# Nanobody design against a Corynebacterium carrier domain-containing protein

Target, a carrier domain-containing protein from Corynebacterium: MISPELASIIEEASGLEAEALTPDAKLRELGITSLSMIEIAVRAEDAFGVRLYDDVVYNLQTVGDLAAHIEAETDSPDGA

Starting nanobody, numbered sequentially along the chain: QVQLQESGGGLVQSGGSLRLSCAASRNISDITLIGWYRQAPGNQRELVASIFSSGLTLYVDSVKGRFTISRDIAENTVYLQMNSLNPEDTAVYYCKGALYIRDELESYWGKGTQVTVSS

This is the structural model for those sequences.
Amino acid sequence: MISPELASIIEEASGLEAEALTPDAKLRELGITSLSMIEIAVRAEDAFGVRLYDDVVYNLQTVGDLAAHIEAETDSPDGA
Amino acid sequence: QVQLQESGGGLVQSGGSLRLSCAASRNISDITLIGWYRQAPGNQRELVASIFSSGLTLYVDSVKGRFTISRDIAENTVYLQMNSLNPEDTAVYYCKGALYIRDELESYWGKGTQVTVSS
């Protein structure tokens, strides 16, 4: 499952339900528009304190890819 | 569980090139995202480049045009080709793999390889 915060952002921007947001779910097949992706990216940047570049965001394929990308951007070596 | 092992670090003069390797203990096609990170002394570890299982790549601005991430699925290895190196690229470079186990994202880190760029 993707994080509840990310799921909420996607649901609010797209109208999709959380059950549709499996890691394998393809963003294009879910009908997430370019405008919705921009809104999702902007809100995710704010919520997670990350930077999501447009050229990457437009080319992500699945919900799981988006979640993994956000996690990669937030993964700082806080005490590792 | 995934094990990752970096290699290819070393000392290089400014303007030079190095290629880092990250060998994985499982099929890299099953790893959602493999990323290269670096940590210079006194700094936080930062993402440098990533490659998705789909083959999509991404880079941070400071390395675009100089670094290339790639993979060899048959060898279960991800590479980072680093060109036009400068002293600011000096760091320990880490490989990280993230994959879903029962829909939960799990991450695994290599132990790192030192890259030193002399002026």

All structures and binding outcomes here are computed predictions, and none comes from an assay.

## Trial 1

What happens with isoleucine in place of Ala98, in the nanobody's CDR3?

The design is predicted to bind better and becomes the reference, the best so far, on which the next trial builds. Alanine makes no steady contact, whereas isoleucine reaches the target's helical residues Ala68, Glu71 and Ala72. The longer hydrophobic side chain probably fills space above the small alanines, although nearby contacts also shift.

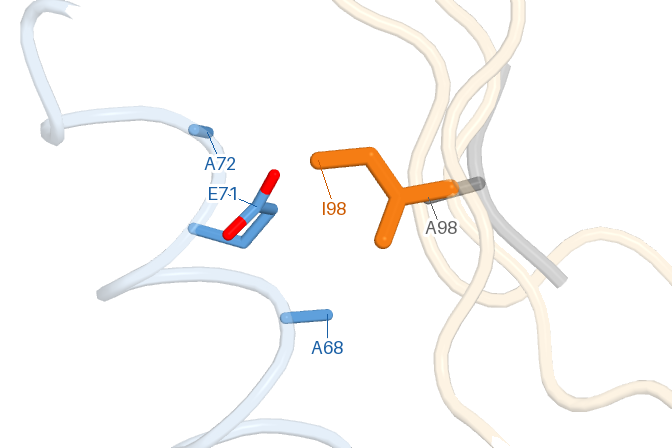
Isoleucine (orange, new) in place of Ala98 (gray, old), with target residues Ala68, Glu71 and Ala72 (blue). These views use one predicted model apiece and draw its polar contacts as dashes; only those that persist from model to model count as bonds in the text.

## Trial 2

How does glycine in place of Asp103, also in CDR3, affect the complex?

It is predicted to be harmless but no real gain, so the reference stays. Both residues form a backbone-to-backbone hydrogen bond with the target's Met1. That bond needs no side chain, which may explain why the carboxylate is dispensable.

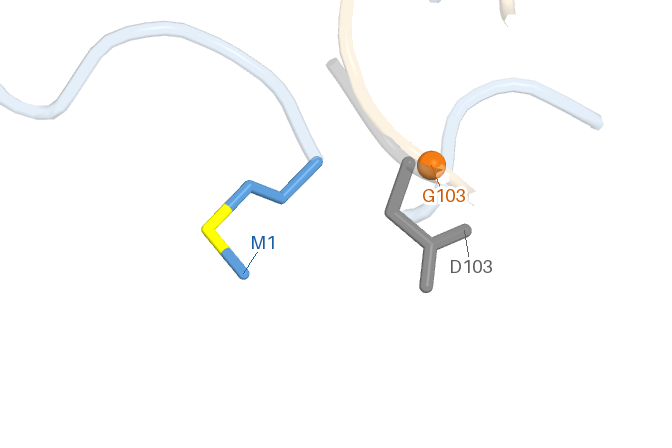
Glycine in place of Asp103, with target Met1.

## Trial 3

What follows from arginine in place of Tyr100 in CDR3?

Predicted affinity falls sharply, and the replacement is dropped. Tyrosine lies against the target's Pro23 and Gly64, where a flat ring can approach closely. A flexible, charged chain may be a poor substitute, but the arginine complex is too uncertain to interpret.

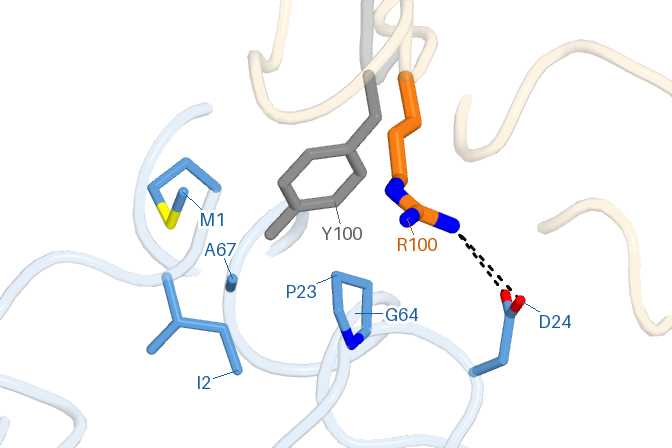
Arginine in place of Tyr100, with target Met1, Ile2, Pro23, Asp24, Gly64 and Ala67.

## Trial 4

How does the design fare with tyrosine in place of Phe52 and arginine in place of Leu58, both in CDR2?

It is predicted to bind worse, and the pair is not kept. Phenylalanine touches the target's Leu60, Asp65 and His69; tyrosine loses Asp65 but adds a hydrogen bond to His69. Arginine retains leucine's contact with target Val56, reaches Tyr53 and forms a salt bridge with Asp55. The new polar bonds yield no net benefit, and this trial alone cannot say which replacement is responsible.

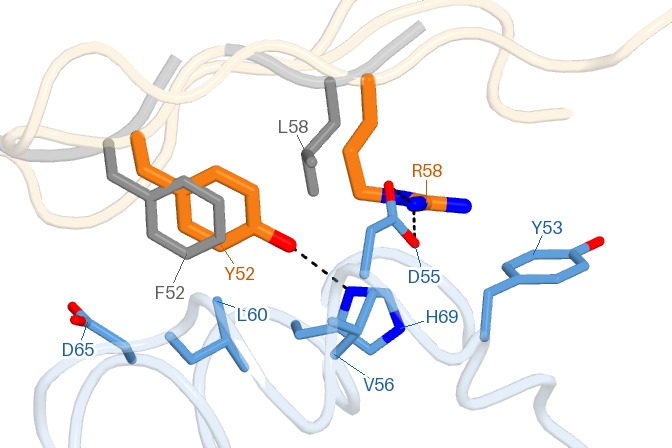
Tyrosine in place of Phe52 and arginine in place of Leu58, with target Tyr53, Asp55, Val56, Leu60, Asp65 and His69.

## Trial 5

What does arginine in place of Leu58 do alone?

Predicted affinity holds about level, leaving the reference unchanged. Arginine again adds target Tyr53 to the Val56 contact, but now pairs with Glu73. The cost of immobilizing a long, charged chain may cancel the salt bridge. By inference, Tyr52 caused the loss in trial 4, either itself or in combination with arginine.

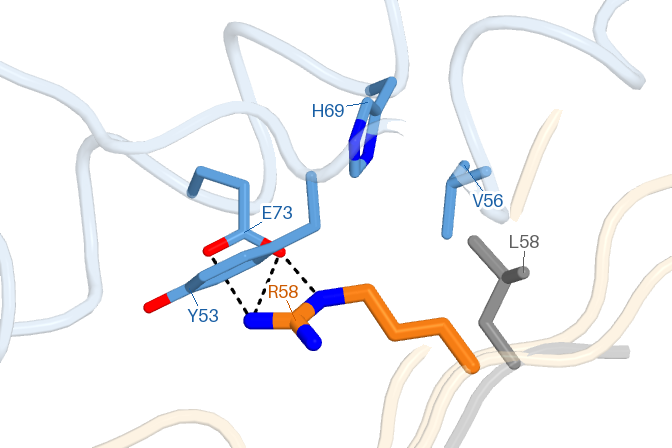
Arginine in place of Leu58, with target Tyr53, Val56, His69 and Glu73.

## Trial 6

What is the effect of serine in place of Tyr100?

It is predicted to destabilize the complex greatly and is discarded. No reliable binding arrangement emerges. Serine offers a hydroxyl but no ring to cover the target's Pro23 and Gly64, so this result and the arginine one together suggest that the ring matters.

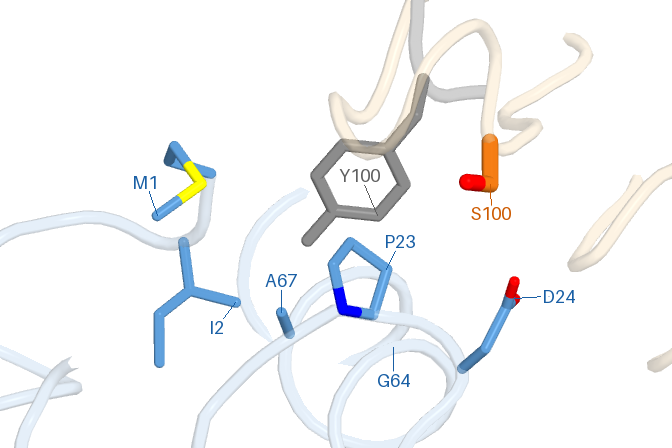
Serine in place of Tyr100, with target Met1, Ile2, Pro23, Asp24, Gly64 and Ala67.

## Trial 7

What happens with glycine in place of Leu33, in CDR1?

The design is predicted to bind far worse, so leucine stays. Leucine spans Ala68, His69 and Ala72 on one face of a target helix. Glycine cannot cover that patch and may also loosen the loop, though its complex cannot be modelled with confidence.

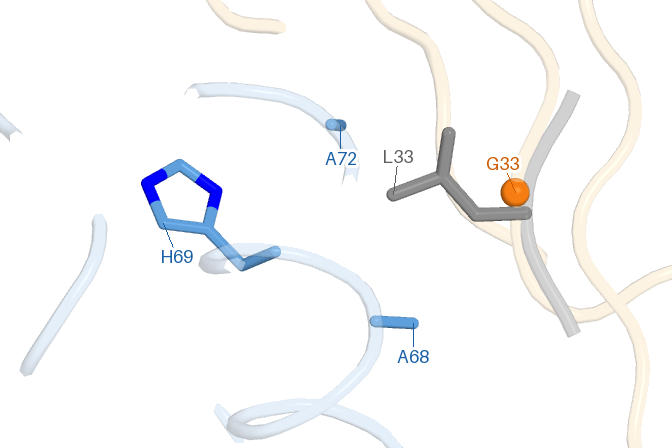
Glycine in place of Leu33, with target Ala68, His69 and Ala72.

## Trial 8

What comes of putting phenylalanine in place of both Ile98 and Tyr100?

The pair is predicted to stabilize the complex, and this design becomes the reference. Phe98 keeps isoleucine's contacts with target Glu71 and Ala72 and gives up Ala68, which the nanobody's Leu105 now touches. Phe100 covers target Pro23 and Gly64 as tyrosine does, suggesting that the hydroxyl is unnecessary. The rings may fit the surface more closely, but neither replacement can be credited separately.

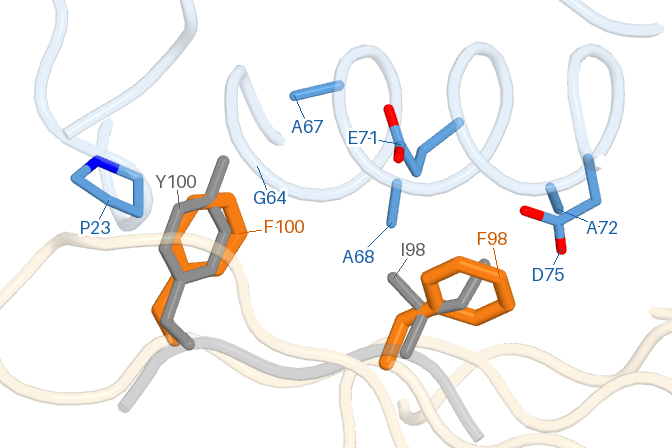
Phenylalanine in place of Ile98 and Tyr100, with target Pro23, Gly64, Ala67, Ala68, Glu71, Ala72 and Asp75.

## Trial 9

How does valine in place of Leu33 affect binding?

Predicted affinity falls steeply, and the reference stands. Valine still touches the target's Ala68 but loses His69 and Ala72. Although hydrophobic, it appears too short to span the patch.

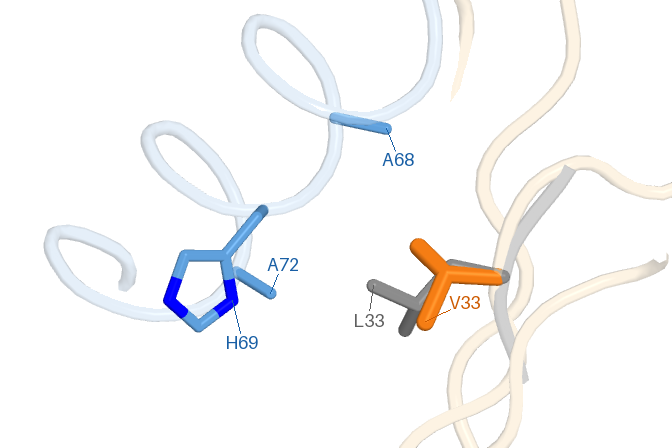
Valine in place of Leu33, with target Ala68, His69 and Ala72.

## Trial 10

And what about isoleucine in place of Leu33?

This is predicted to be harmful, though less so than valine, and is not kept. Isoleucine retains target Ala68 and His69 but misses Ala72, as does the nanobody's Leu47. Isoleucine matches leucine in size but branches nearer the backbone, so shape probably counts here as well as bulk.

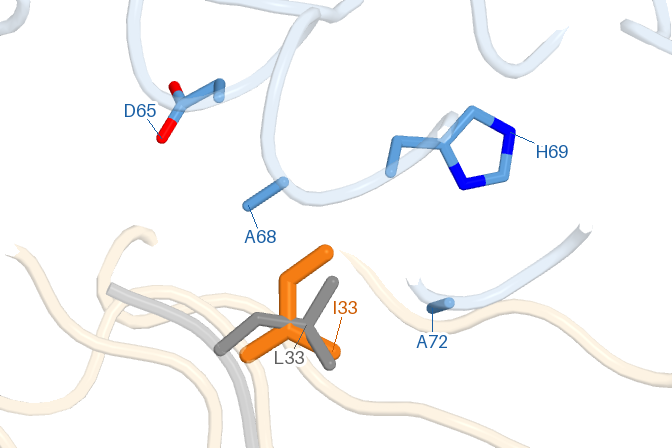
Isoleucine in place of Leu33, with target Asp65, Ala68, His69 and Ala72.

## Trial 11

What does methionine in place of Phe98 do?

The design is predicted to bind worse, so phenylalanine remains. Methionine touches the same target residues, Glu71 and Ala72, but the nanobody's Leu33 loses His69 and Ala72. A rigid ring may help seat that leucine in a way a flexible chain does not.

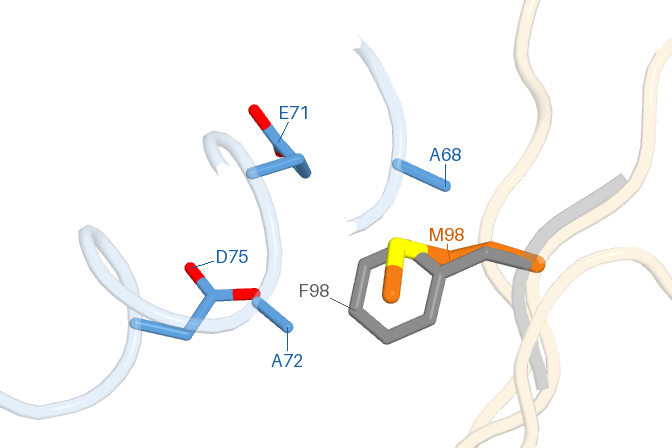
Methionine in place of Phe98, with target Ala68, Glu71, Ala72 and Asp75.

## Trial 12

How does the complex respond to arginine in place of Leu105, in CDR3?

The replacement is predicted to destabilize it and is set aside. Leucine rests on the target's Ala68 and Glu71. Arginine forms a salt bridge with Glu71 and extends to Met1, Ile2 and Ser3, while the nanobody's Phe100 gains contacts along the helix. An exposed charge pair apparently does not repay the loss of leucine's fit.

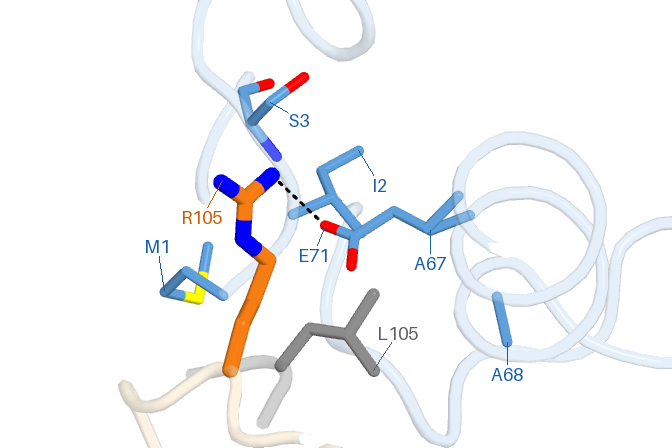
Arginine in place of Leu105, with target Met1, Ile2, Ser3, Ala67, Ala68 and Glu71.

## Trial 13

What happens with threonine in place of Lys96, at the base of CDR3?

Predicted affinity falls, and lysine is retained. Lysine forms a salt bridge with Asp75 in a target loop, whereas the short, neutral threonine has no lasting contact. The nanobody's Tyr37 also loses Asp75. A positive charge plausibly suits this acidic part of the target.

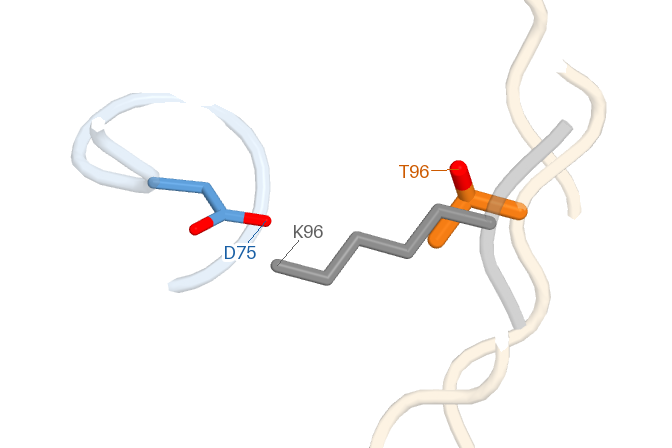
Threonine in place of Lys96, with target Asp75.

## Trial 14

What is the result of isoleucine in place of Leu105?

It is predicted to be harmful, and the reference is unchanged. Both side chains touch target Ala68 and Glu71, so the contacts do not explain the loss. Branching near the backbone may alter the fit or the loop's shape.

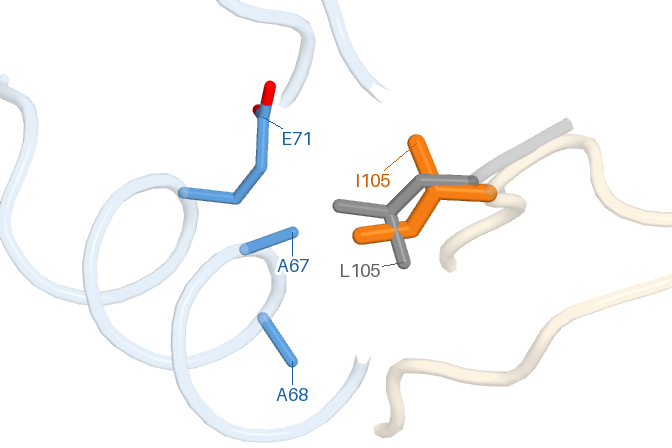
Isoleucine in place of Leu105, with target Ala67, Ala68 and Glu71.

## Trial 15

How does the design fare with asparagine in place of Phe52 and tryptophan in place of Phe98?

It is predicted to bind much worse, and neither is carried forward. Asparagine only grazes target Leu60, Asp65 and His69, which phenylalanine covers. Tryptophan keeps Glu71 and Ala72, but the nanobody's Leu33 loses Ala72. Lost packing at 52 and crowding at 98 are both plausible, and the trial cannot separate them.

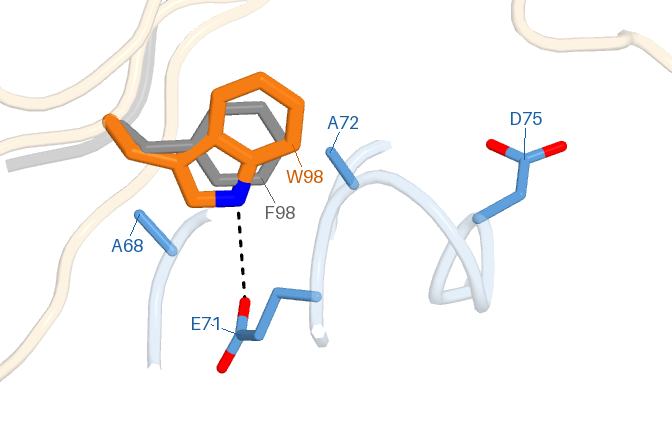
Tryptophan in place of Phe98, with target Ala68, Glu71, Ala72 and Asp75.

## Trial 16

What follows from asparagine in place of Leu58?

Predicted affinity rises, making this design the reference. Asparagine preserves the contact with target Val56 and adds a hydrogen bond to Glu73. The nanobody's Leu47 gains Glu73 and its Phe52 gains Val56, while its Tyr37 and Lys96 lose Asp75. Since arginine also reaches Glu73 without a predicted gain, the advantage may lie in doing so with a compact, neutral side chain.

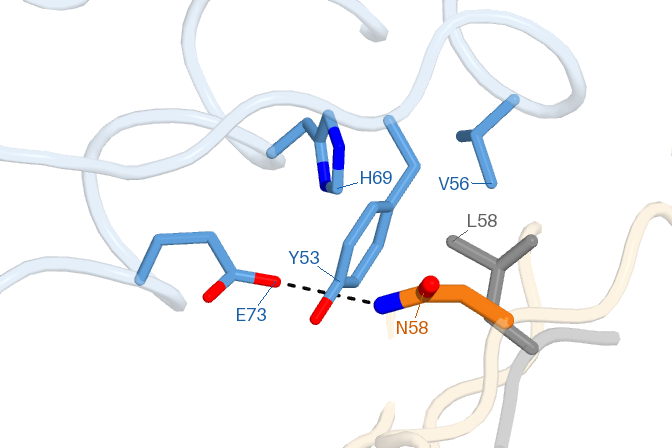
Asparagine in place of Leu58, with target Tyr53, Val56, His69 and Glu73.

## Trial 17

What is the effect of tyrosine in place of Leu33?

It is predicted to destabilize the complex severely and is not adopted. The modelled arrangement is unreliable, so no new contacts can be assigned. The ring is probably too bulky for the space leucine occupies against target Ala68, His69 and Ala72.

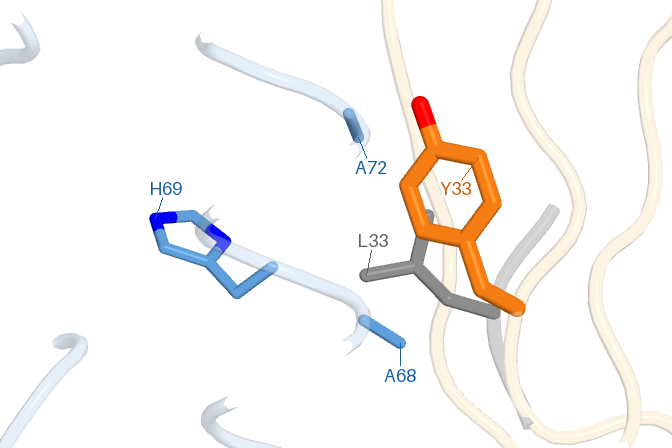
Tyrosine in place of Leu33, with target Ala68, His69 and Ala72.

## What the target wants from a binder

The best design comes from trial 16, with asparagine in place of Leu58 and phenylalanine in place of both Ala98 and Tyr100. It is predicted to bind far better than the starting nanobody, with a confidently modelled interface.

Final sequence: QVQLQESGGGLVQSGGSLRLSCAASRNISDITLIGWYRQAPGNQRELVASIFSSGLTNYVDSVKGRFTISRDIAENTVYLQMNSLNPEDTAVYYCKGFLFIRDELESYWGKGTQVTVSS

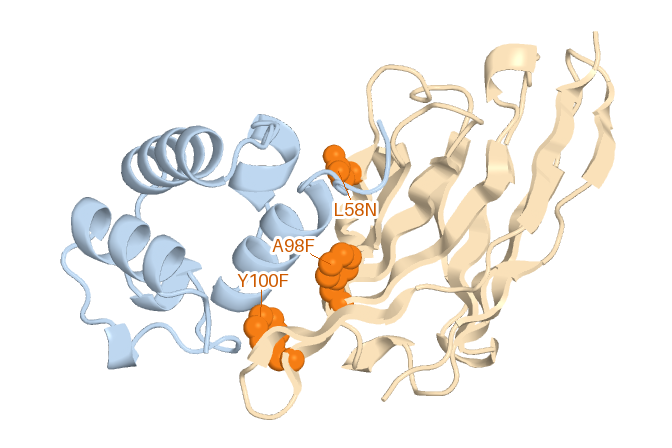
The whole final complex, with the target pale blue, the nanobody pale orange and side chains that differ from the start as orange spheres.

The predictions favor closely fitted hydrophobic side chains over the target's helical stretch from Ala68 to Ala72. Nanobody position 33 prefers leucine to every smaller, larger or differently branched residue tried. Position 105 prefers leucine to isoleucine or arginine, and position 98 suits a substantial hydrophobic residue, with phenylalanine ahead of methionine.

On either side, the predictions favor aromatic rings: one at nanobody position 100 over target Pro23 and Gly64, and phenylalanine at 52 against target Val56, Leu60, Asp65 and His69, although 52 is only varied alongside other replacements.

Among polar positions, they favor asparagine at 58, bonding to target Glu73, and lysine over threonine at 96, even though its salt bridge is absent from the final model. Position 103 binds through its backbone and tolerates glycine. The predictions argue against removing the ring at 100, reshaping Leu33, or trading leucine for arginine merely to gain a salt bridge with this acidic target.